Side-chain changes in a minibinder directed at a bacterial TusA family sulfurtransferase

The starting design is a 94-residue minibinder modelled with its β-sheet against a largely helical face of the target, a bacterial sulfurtransferase of the TusA family.

Target sequence: MATAKPDWSCTHEFDGGEKECGELLLDLRLYFDPLEAGARVCVIANDPGAWIDLPAWCRVTGHRLLDKVHPFYLIEKKSI

Starting design: SAERMIREAERQLRRVFPDDPRLFRIYLRVFESLIRNDPSEIAEVTVKRIGDIVYLRALTSDGTMMAADLNVRTGRVKATPRFARELAKAIAAN

Backbone model:
Amino acid sequence: MATAKPDWSCTHEFDGGEKECGELLLDLRLYFDPLEAGARVCVIANDPGAWIDLPAWCRVTGHRLLDKVHPFYLIEKKSI
Amino acid sequence: SAERMIREAERQLRRVFPDDPRLFRIYLRVFESLIRNDPSEIAEVTVKRIGDIVYLRALTSDGTMMAADLNVRTGRVKATPRFARELAKAIAAN
């Protein structure tokens, strides 16, 4: 079934497309680097592995995974 | 510590490959190499099966991912460069 985009309050959107195997996380890091603390990014990641990769990435970087409904992930840029 | 992270990788690999000692040994050797020889510290390892794909991950503390996706039905593997190099070595050693 098609998953509808959640009605989240996002300040930014990042379309990861079909990226997988770490390429997604590299591009995501570059996207997140200039963001202000508290920026809320709706990340689109169609690769099934994103369900594993994005939570893990948030754990190691300190960003907050606020919600997920694959392929949509709500990630808040960490405050200091 | 490297030893703790290797034990964690072993635990997760045993869960995913309970009946395939060859794949277990191959990928454990890969994780041992990545954990012991990576200039960045490996902060997290993940081995998880979703459907026909086993996801194998080693993440550094700065968020860099060394990864492979193994299709257990076809045997095909897609991997990041460093993971792929270590995997080739581990296959050749077995």

The binder's Lys48, Ile50 and Tyr55 gather around target Ile52, while its Leu59 lies against Ala56 and Val60, and its Met65 against Leu25 and Asp53. Salt bridges join binder Glu44, Arg57, Asp62 and Lys78 to target Arg59, Asp53, Arg29 and Glu20, respectively. Binder Asp69 touches Cys21 and sits near the like charges of target Glu20 and Asp47.

All structures and binding outcomes here are computed, and none is measured. Each candidate changes the binder and is compared with the working design, the best one up to that point.

1. As far as binding the target goes, S61I is predicted to be neutral. Binder Ser61 lies in a loop and only grazes target Val60, as does the isoleucine. The added hydrophobic bulk apparently finds little to cover, and the starting design remains the working design.

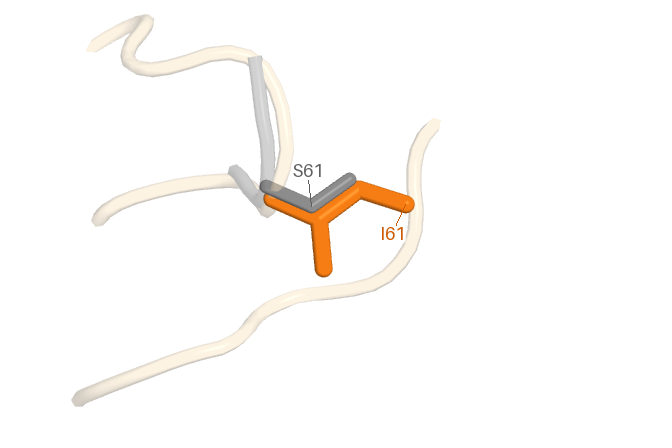
S61I, with no target residue near enough to draw; in the close-ups, old side chains are gray, new ones orange and target residues blue. These views use one predicted model apiece and draw its polar contacts as dashes; the text goes by what most predictions agree on, which may be fewer bonds.

2. E44L/I50L/D62E/D69Y likely disfavors complex formation strongly and is set aside. Binder Leu44 trades the salt bridge to target Arg59 for packing against Ala56, Arg59 and Val60, while Glu62 loses the aspartate's hold on target Arg29. Leu50 still meets target Ile52, and Tyr69 hydrogen-bonds to target Asp47 and the Cys21 backbone. The lost charge pairs may outweigh these gains, although no single change can be blamed.

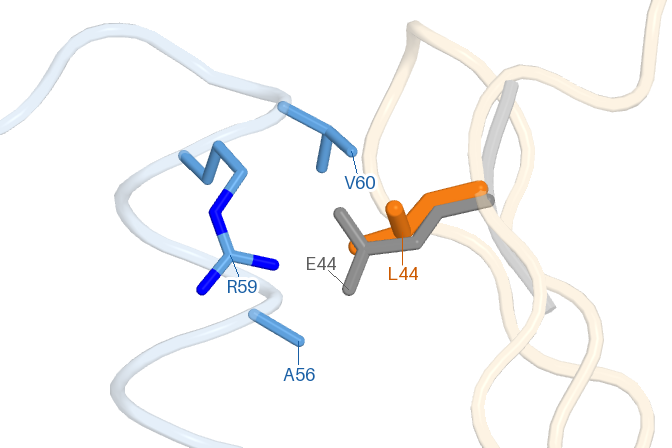
E44L beside target Ala56, Arg59 and Val60.

3. The M65R mutation severely compromises predicted affinity for the target and is rejected. Methionine on the binder's third strand rests against target Leu25 and Asp53, but with arginine the complex cannot be modelled reliably. A charged group is plausibly costly to bury beside Leu25, even with an acidic partner nearby.

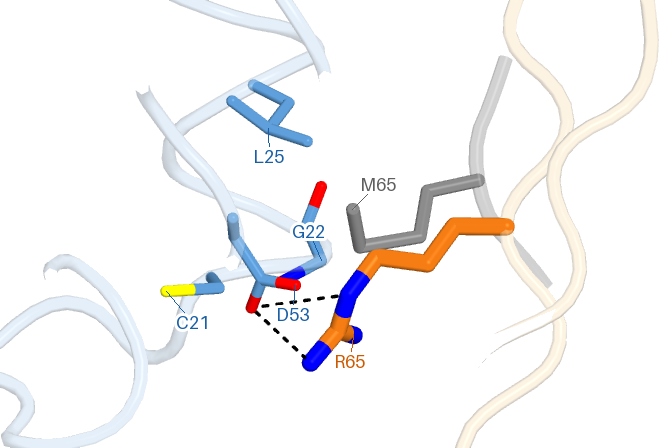
M65R with target Cys21, Gly22, Leu25 and Asp53.

4. The binder bearing R57D is expected to stick to the target far worse than the working design, which stands. Arg57, on the binder's second strand, both packs against target Asp53 and pairs with its charge. Aspartate would set one carboxylate against another, and no dependable binding arrangement emerges.

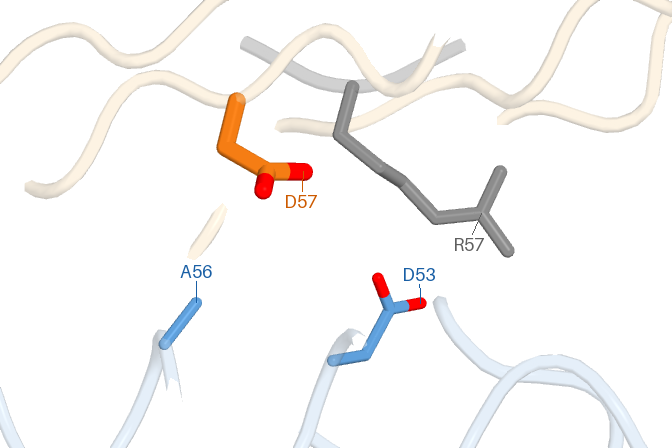
R57D near target Asp53 and Ala56.

5. For modelled binding, Y55V is highly detrimental and is discarded. The ring of binder Tyr55 covers target Gly49 and Ile52, whereas valine scarcely reaches Ile52. The salt bridge from binder Asp62 to target Arg29 also disappears. Because glycine leaves its backbone exposed, a broad, flat side chain probably suits this patch better than a short, branched one.

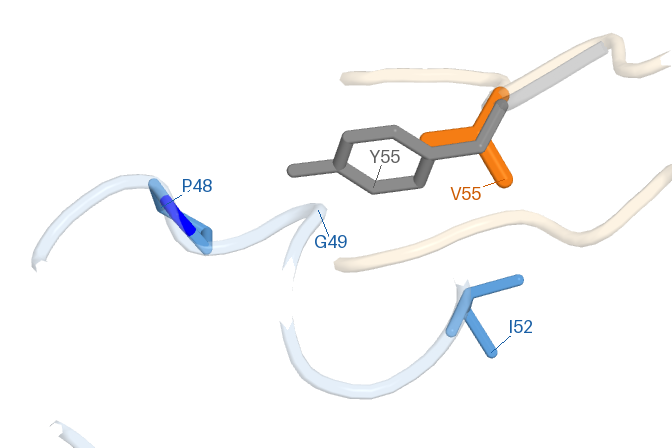
Y55V facing target Pro48, Gly49 and Ile52.

6. R57G likely disfavors complex formation to a large degree, and arginine is retained. Glycine removes both the packing and the salt bridge to target Asp53, leaving no trustworthy model of the complex. Since it introduces no negative charge, the result suggests that arginine contributes more than the avoidance of repulsion, though glycine may also loosen the strand.

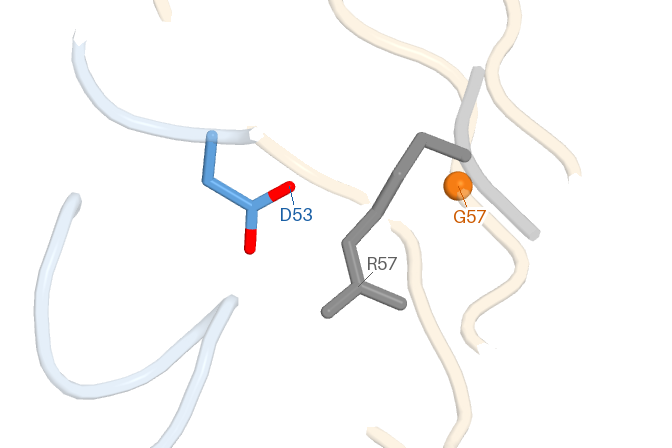
R57G opposite target Asp53.

7. The Y55H/S61A/A68G/D69L combination sharply compromises computed affinity and is dropped. The binder cannot be placed with confidence, so its new contacts are unknown. Histidine offers a smaller, more polar ring to target Gly49 and Ile52, and Gly68 may weaken the binder's third strand. Any benefit of removing Asp69 from its acidic surroundings is hidden among these changes.

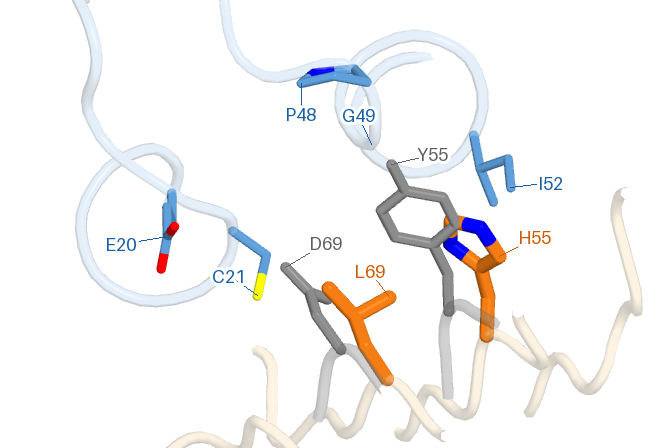
Y55H and D69L with target Glu20, Cys21, Pro48, Gly49 and Ile52.

8. The binder bearing E44D/Y55W/S61A/M65R is predicted to stick less well than the working design and does not replace it. Binder Asp44 keeps the bridge to target Arg59, Trp55 extends its coverage to target Pro48, and Thr46 gains a hydrogen bond to Arg59. Here binder Arg65 does find a position, packing against target Cys21 and Leu25 and pairing with Asp53. Its burial may still carry a cost, and binder Lys78 loses its packing on target Glu20, but the contacts do not clearly explain the decline.

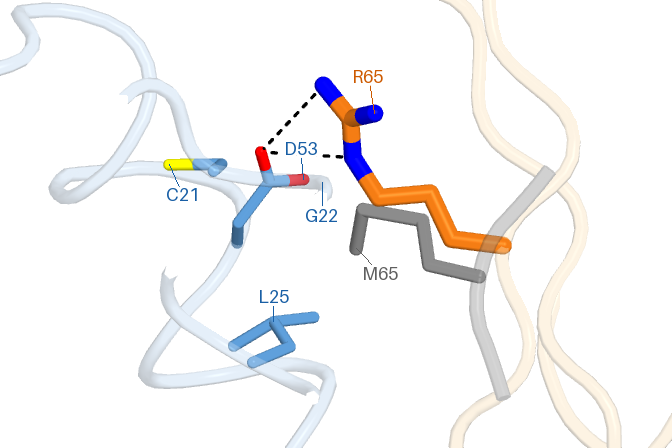
M65R among target Cys21, Gly22, Leu25 and Asp53.

9. In terms of predicted binding, S61L/D62S/A67L/A68L is detrimental and is not adopted. Binder Ser62 gives up the salt bridge and backbone hydrogen bond that aspartate makes to target Arg29. Leu67 gains packing on target Cys21, but Leu61 only brushes Val60 and Leu68 makes no lasting contact. The extra hydrophobic surface seems a poor exchange for the polar interactions.

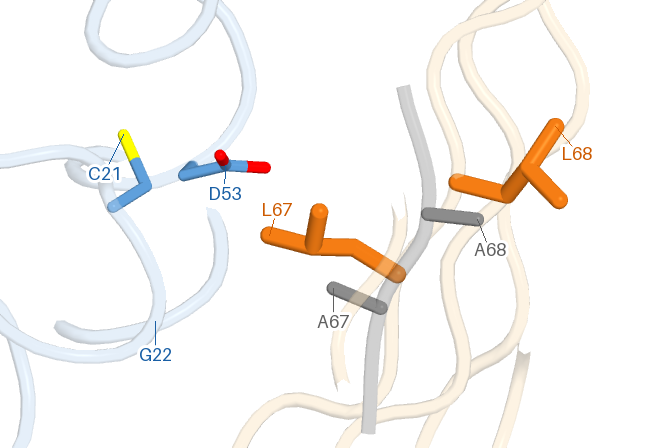
A67L and A68L near target Cys21, Gly22 and Asp53.

10. K48R/R57H/M65L/K78R likely disfavors complex formation, so the working design is unchanged. Binder Arg48 and Arg78 largely preserve the roles of the lysines, and Leu65 packs against target Cys21, Gly22, Leu25 and Asp53. Binder His57 hydrogen-bonds to Asp53 but forms no salt bridge. Histidine is shorter than arginine and usually uncharged, making it a plausible source of the loss, although it is not tested alone.

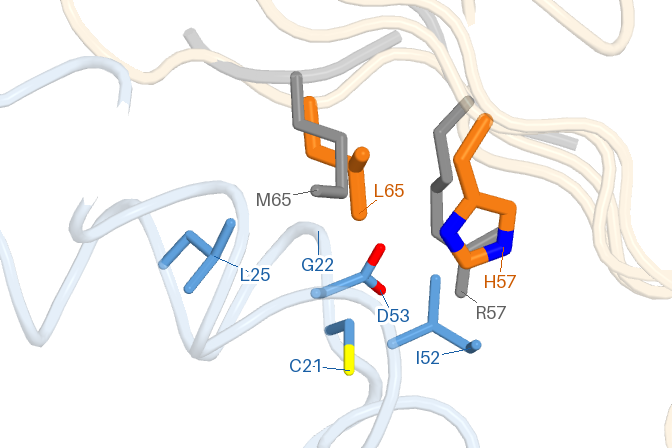
M65L and R57H with target Cys21, Gly22, Leu25, Ile52 and Asp53.

11. The K48D/I50V/R57V/M65R combination greatly compromises expected affinity and is rejected. No reliable complex is obtained. The candidate shortens two binder side chains that rest on target Ile52, removes the arginine paired with target Asp53, and repeats M65R. The earlier single changes at positions 57 and 65 suggest that either of the latter two could suffice.

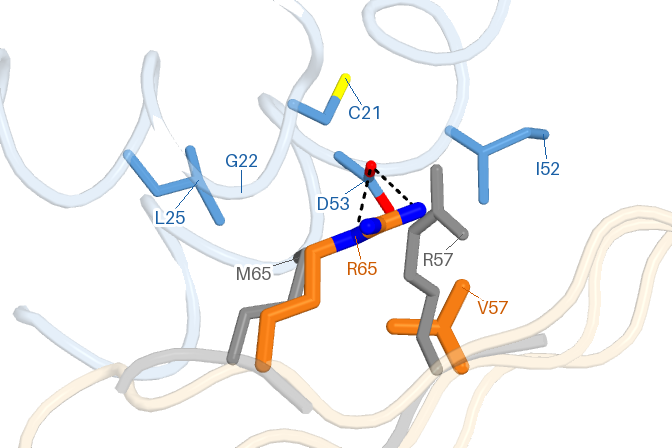
M65R and R57V facing target Cys21, Gly22, Leu25, Ile52 and Asp53.

12. The binder bearing A43G is modelled as sticking about as well as the working design, which is kept. Alanine and glycine at this first-strand position both make only marginal contact with target Val60, so the methyl group appears to contribute little.

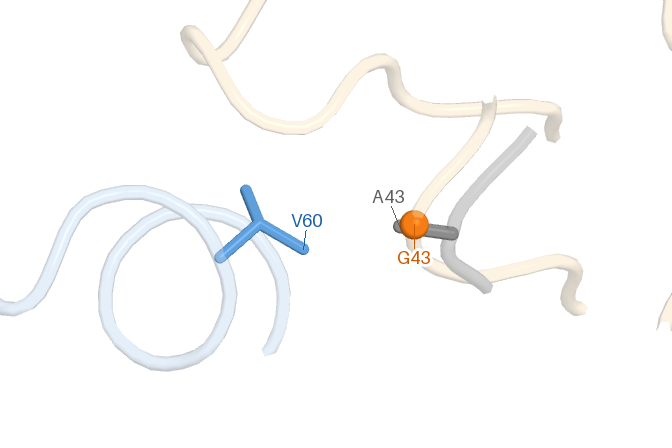
A43G beside target Val60.

13. As far as computed binding goes, A43Q/E44K/T64Y/A67S is strongly detrimental and is discarded. The complex has no dependable model. Charge reversal is a reasonable suspect, since binder Lys44 would face target Arg59 in place of an attracting glutamate. Tyr64 also replaces a small hydrogen-bonding partner of target Arg29 with a bulky ring, and these effects cannot be separated.

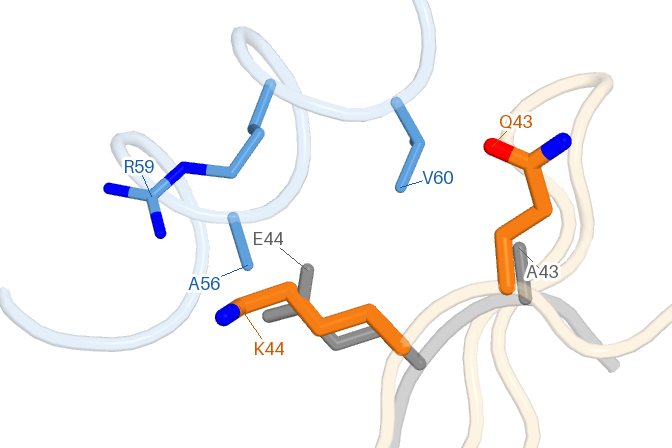
E44K and A43Q near target Ala56, Arg59 and Val60.

14. T64A likely leaves complex formation essentially unaffected and is not carried forward. Binder Thr64 hydrogen-bonds to target Arg29, whereas alanine has no persistent contact. The bond appears dispensable, perhaps because binder Asp62 already engages the same arginine.

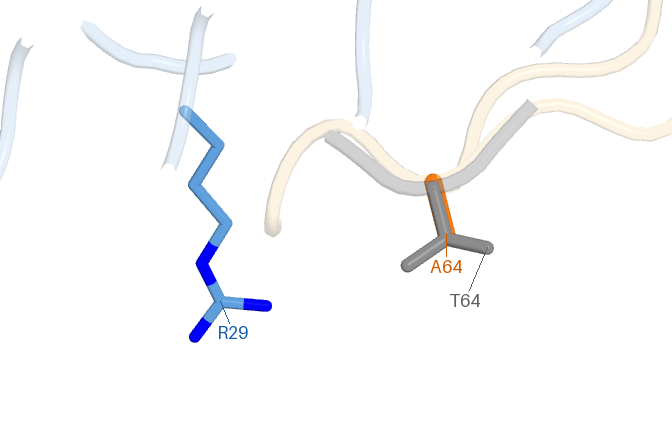
T64A next to target Arg29.

15. The M65L mutation boosts predicted affinity for the target, and this candidate becomes the working design. Binder Leu65 keeps the contact with target Leu25 and exchanges packing on Asp53 for packing on Cys21. A less flexible hydrocarbon side chain plausibly fits this nonpolar patch better, which suggests that the accompanying changes masked its benefit in candidate 10. Binder Asp69 also ceases to lie close to target Glu20, but that occurs in poorer candidates too.

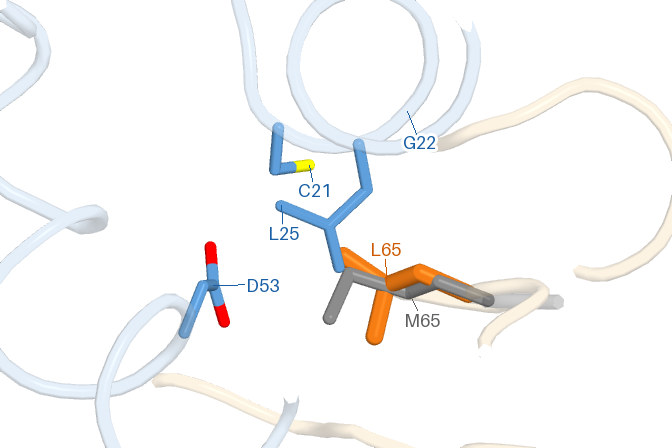
M65L against target Cys21, Gly22, Leu25 and Asp53.

16. The binder bearing I50P is expected to stick about as well as the working design, which retains Ile50. Proline shifts this loop contact from target Ile52 to Trp51. Binder Thr46 now packs on Ile52, Tyr55 reaches Trp51 and Lys78 pairs with target Asp47, while the bridge from Asp62 to target Arg29 and the contact of Ala43 with target Val60 are lost. Gains and losses appear to balance.

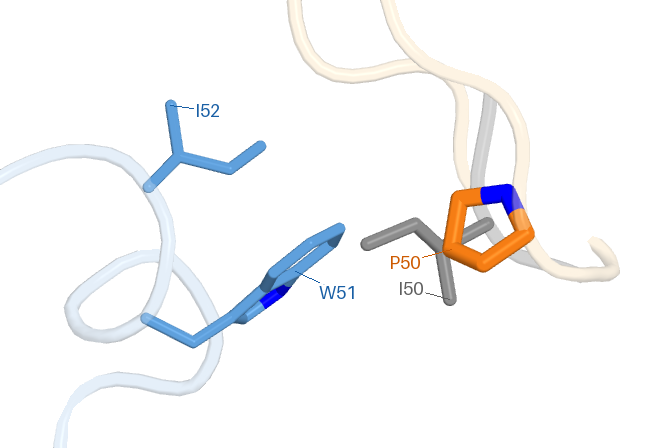
I50P with target Trp51 and Ile52.

17. For predicted binding, F31Y is neutral and is not retained. The position lies in the binder's second helix, where neither ring makes sustained contact with the target. Binder Ile50 loses its packing on target Ile52 without evident cost.

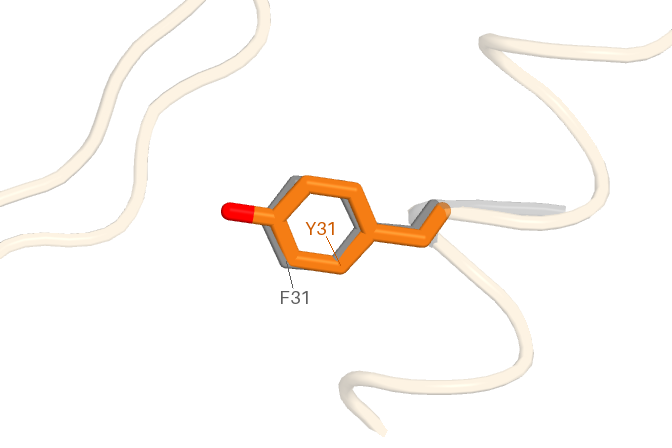
F31Y, with no target residue close enough to be shown.

18. Y55M likely disfavors complex formation, and tyrosine stays. Binder Met55 still lies on target Gly49 and Ile52, although Ile50 loses contact with Ile52. That same loss is tolerated with F31Y, so the likelier explanation is that a flexible chain covers the patch less effectively than the tyrosine ring.

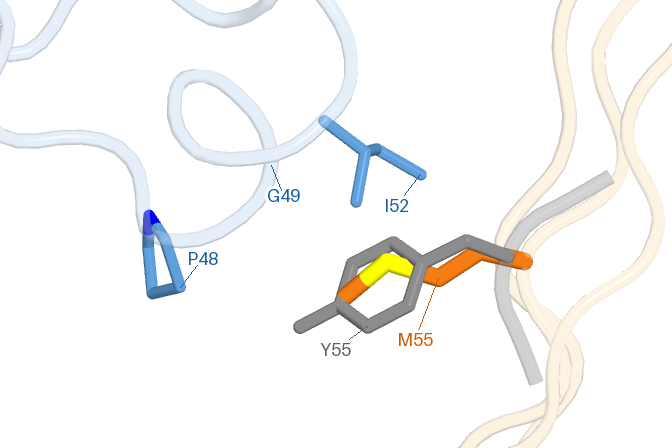
Y55M over target Pro48, Gly49 and Ile52.

19. The V30A/T46I/K48V/I50P combination boosts computed affinity and gives the new working design. Binder Ile46 packs on target Ile52, which threonine hardly touches, and Val48 maintains the lysine's contact there without its charge. Pro50 meets target Trp51, Ala30 stays clear of the target, and Asp69 no longer lies close to target Asp47. Since I50P alone is neutral, the branched hydrophobic pair around Ile52 is a plausible source of the gain, though no individual change can be credited.

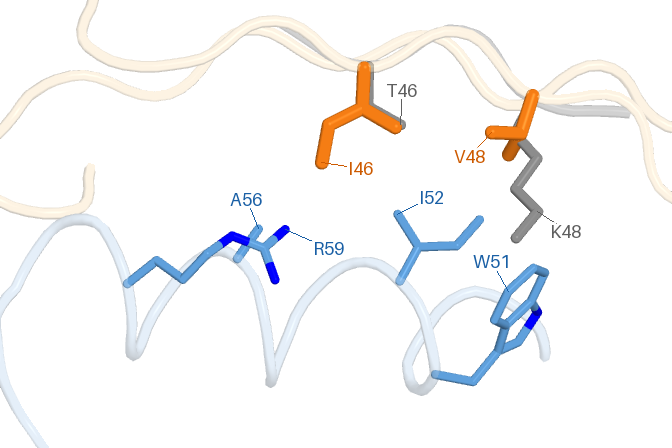
T46I and K48V with target Trp51, Ile52, Ala56 and Arg59.

The best design overall carries V30A/T46I/K48V/I50P/M65L. It is predicted to bind far better than the starting design, and its interface is modelled with confidence.

Final design: SAERMIREAERQLRRVFPDDPRLFRIYLRAFESLIRNDPSEIAEVIVVRPGDIVYLRALTSDGTLMAADLNVRTGRVKATPRFARELAKAIAAN

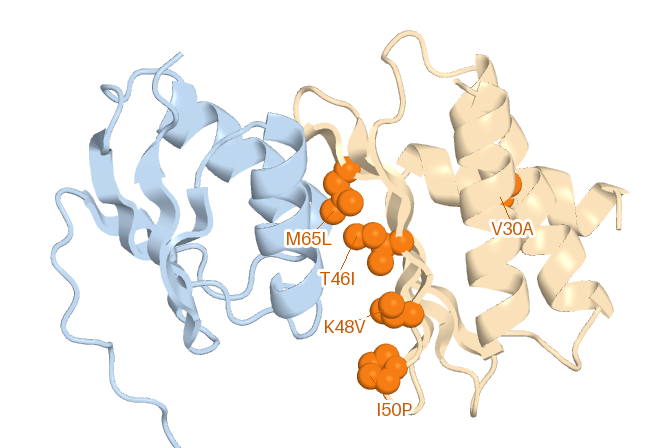
The whole final complex, with the target pale blue, the binder pale orange and the side chains that differ from the start as orange spheres.

Against this target, the predictions favor well-fitted nonpolar side chains combined with complementary charges. The clearest single-change evidence supports arginine at binder position 57, paired with target Asp53; tyrosine at 55, over Gly49 and Ile52; and leucine at 65, against Cys21 and Leu25. The best design also surrounds target Ile52 and Trp51 with binder Ile46, Val48 and Pro50, which are supported only as a group. Binder Leu59 covers target Ala56 and Val60 but is never varied.

The favored design further keeps acidic residues at binder positions 44 and 62, opposite target Arg59 and Arg29, and a basic residue at 78, opposite Glu20, although none is tested alone. Positions 31, 43, 61 and 64 tolerate the single changes tried without gaining from them. The predictions argue against removing or reversing the charge at 57, placing arginine at 65, replacing the ring at 55 with a short or flexible side chain and, less certainly, exchanging the outer salt bridges for hydrophobic bulk.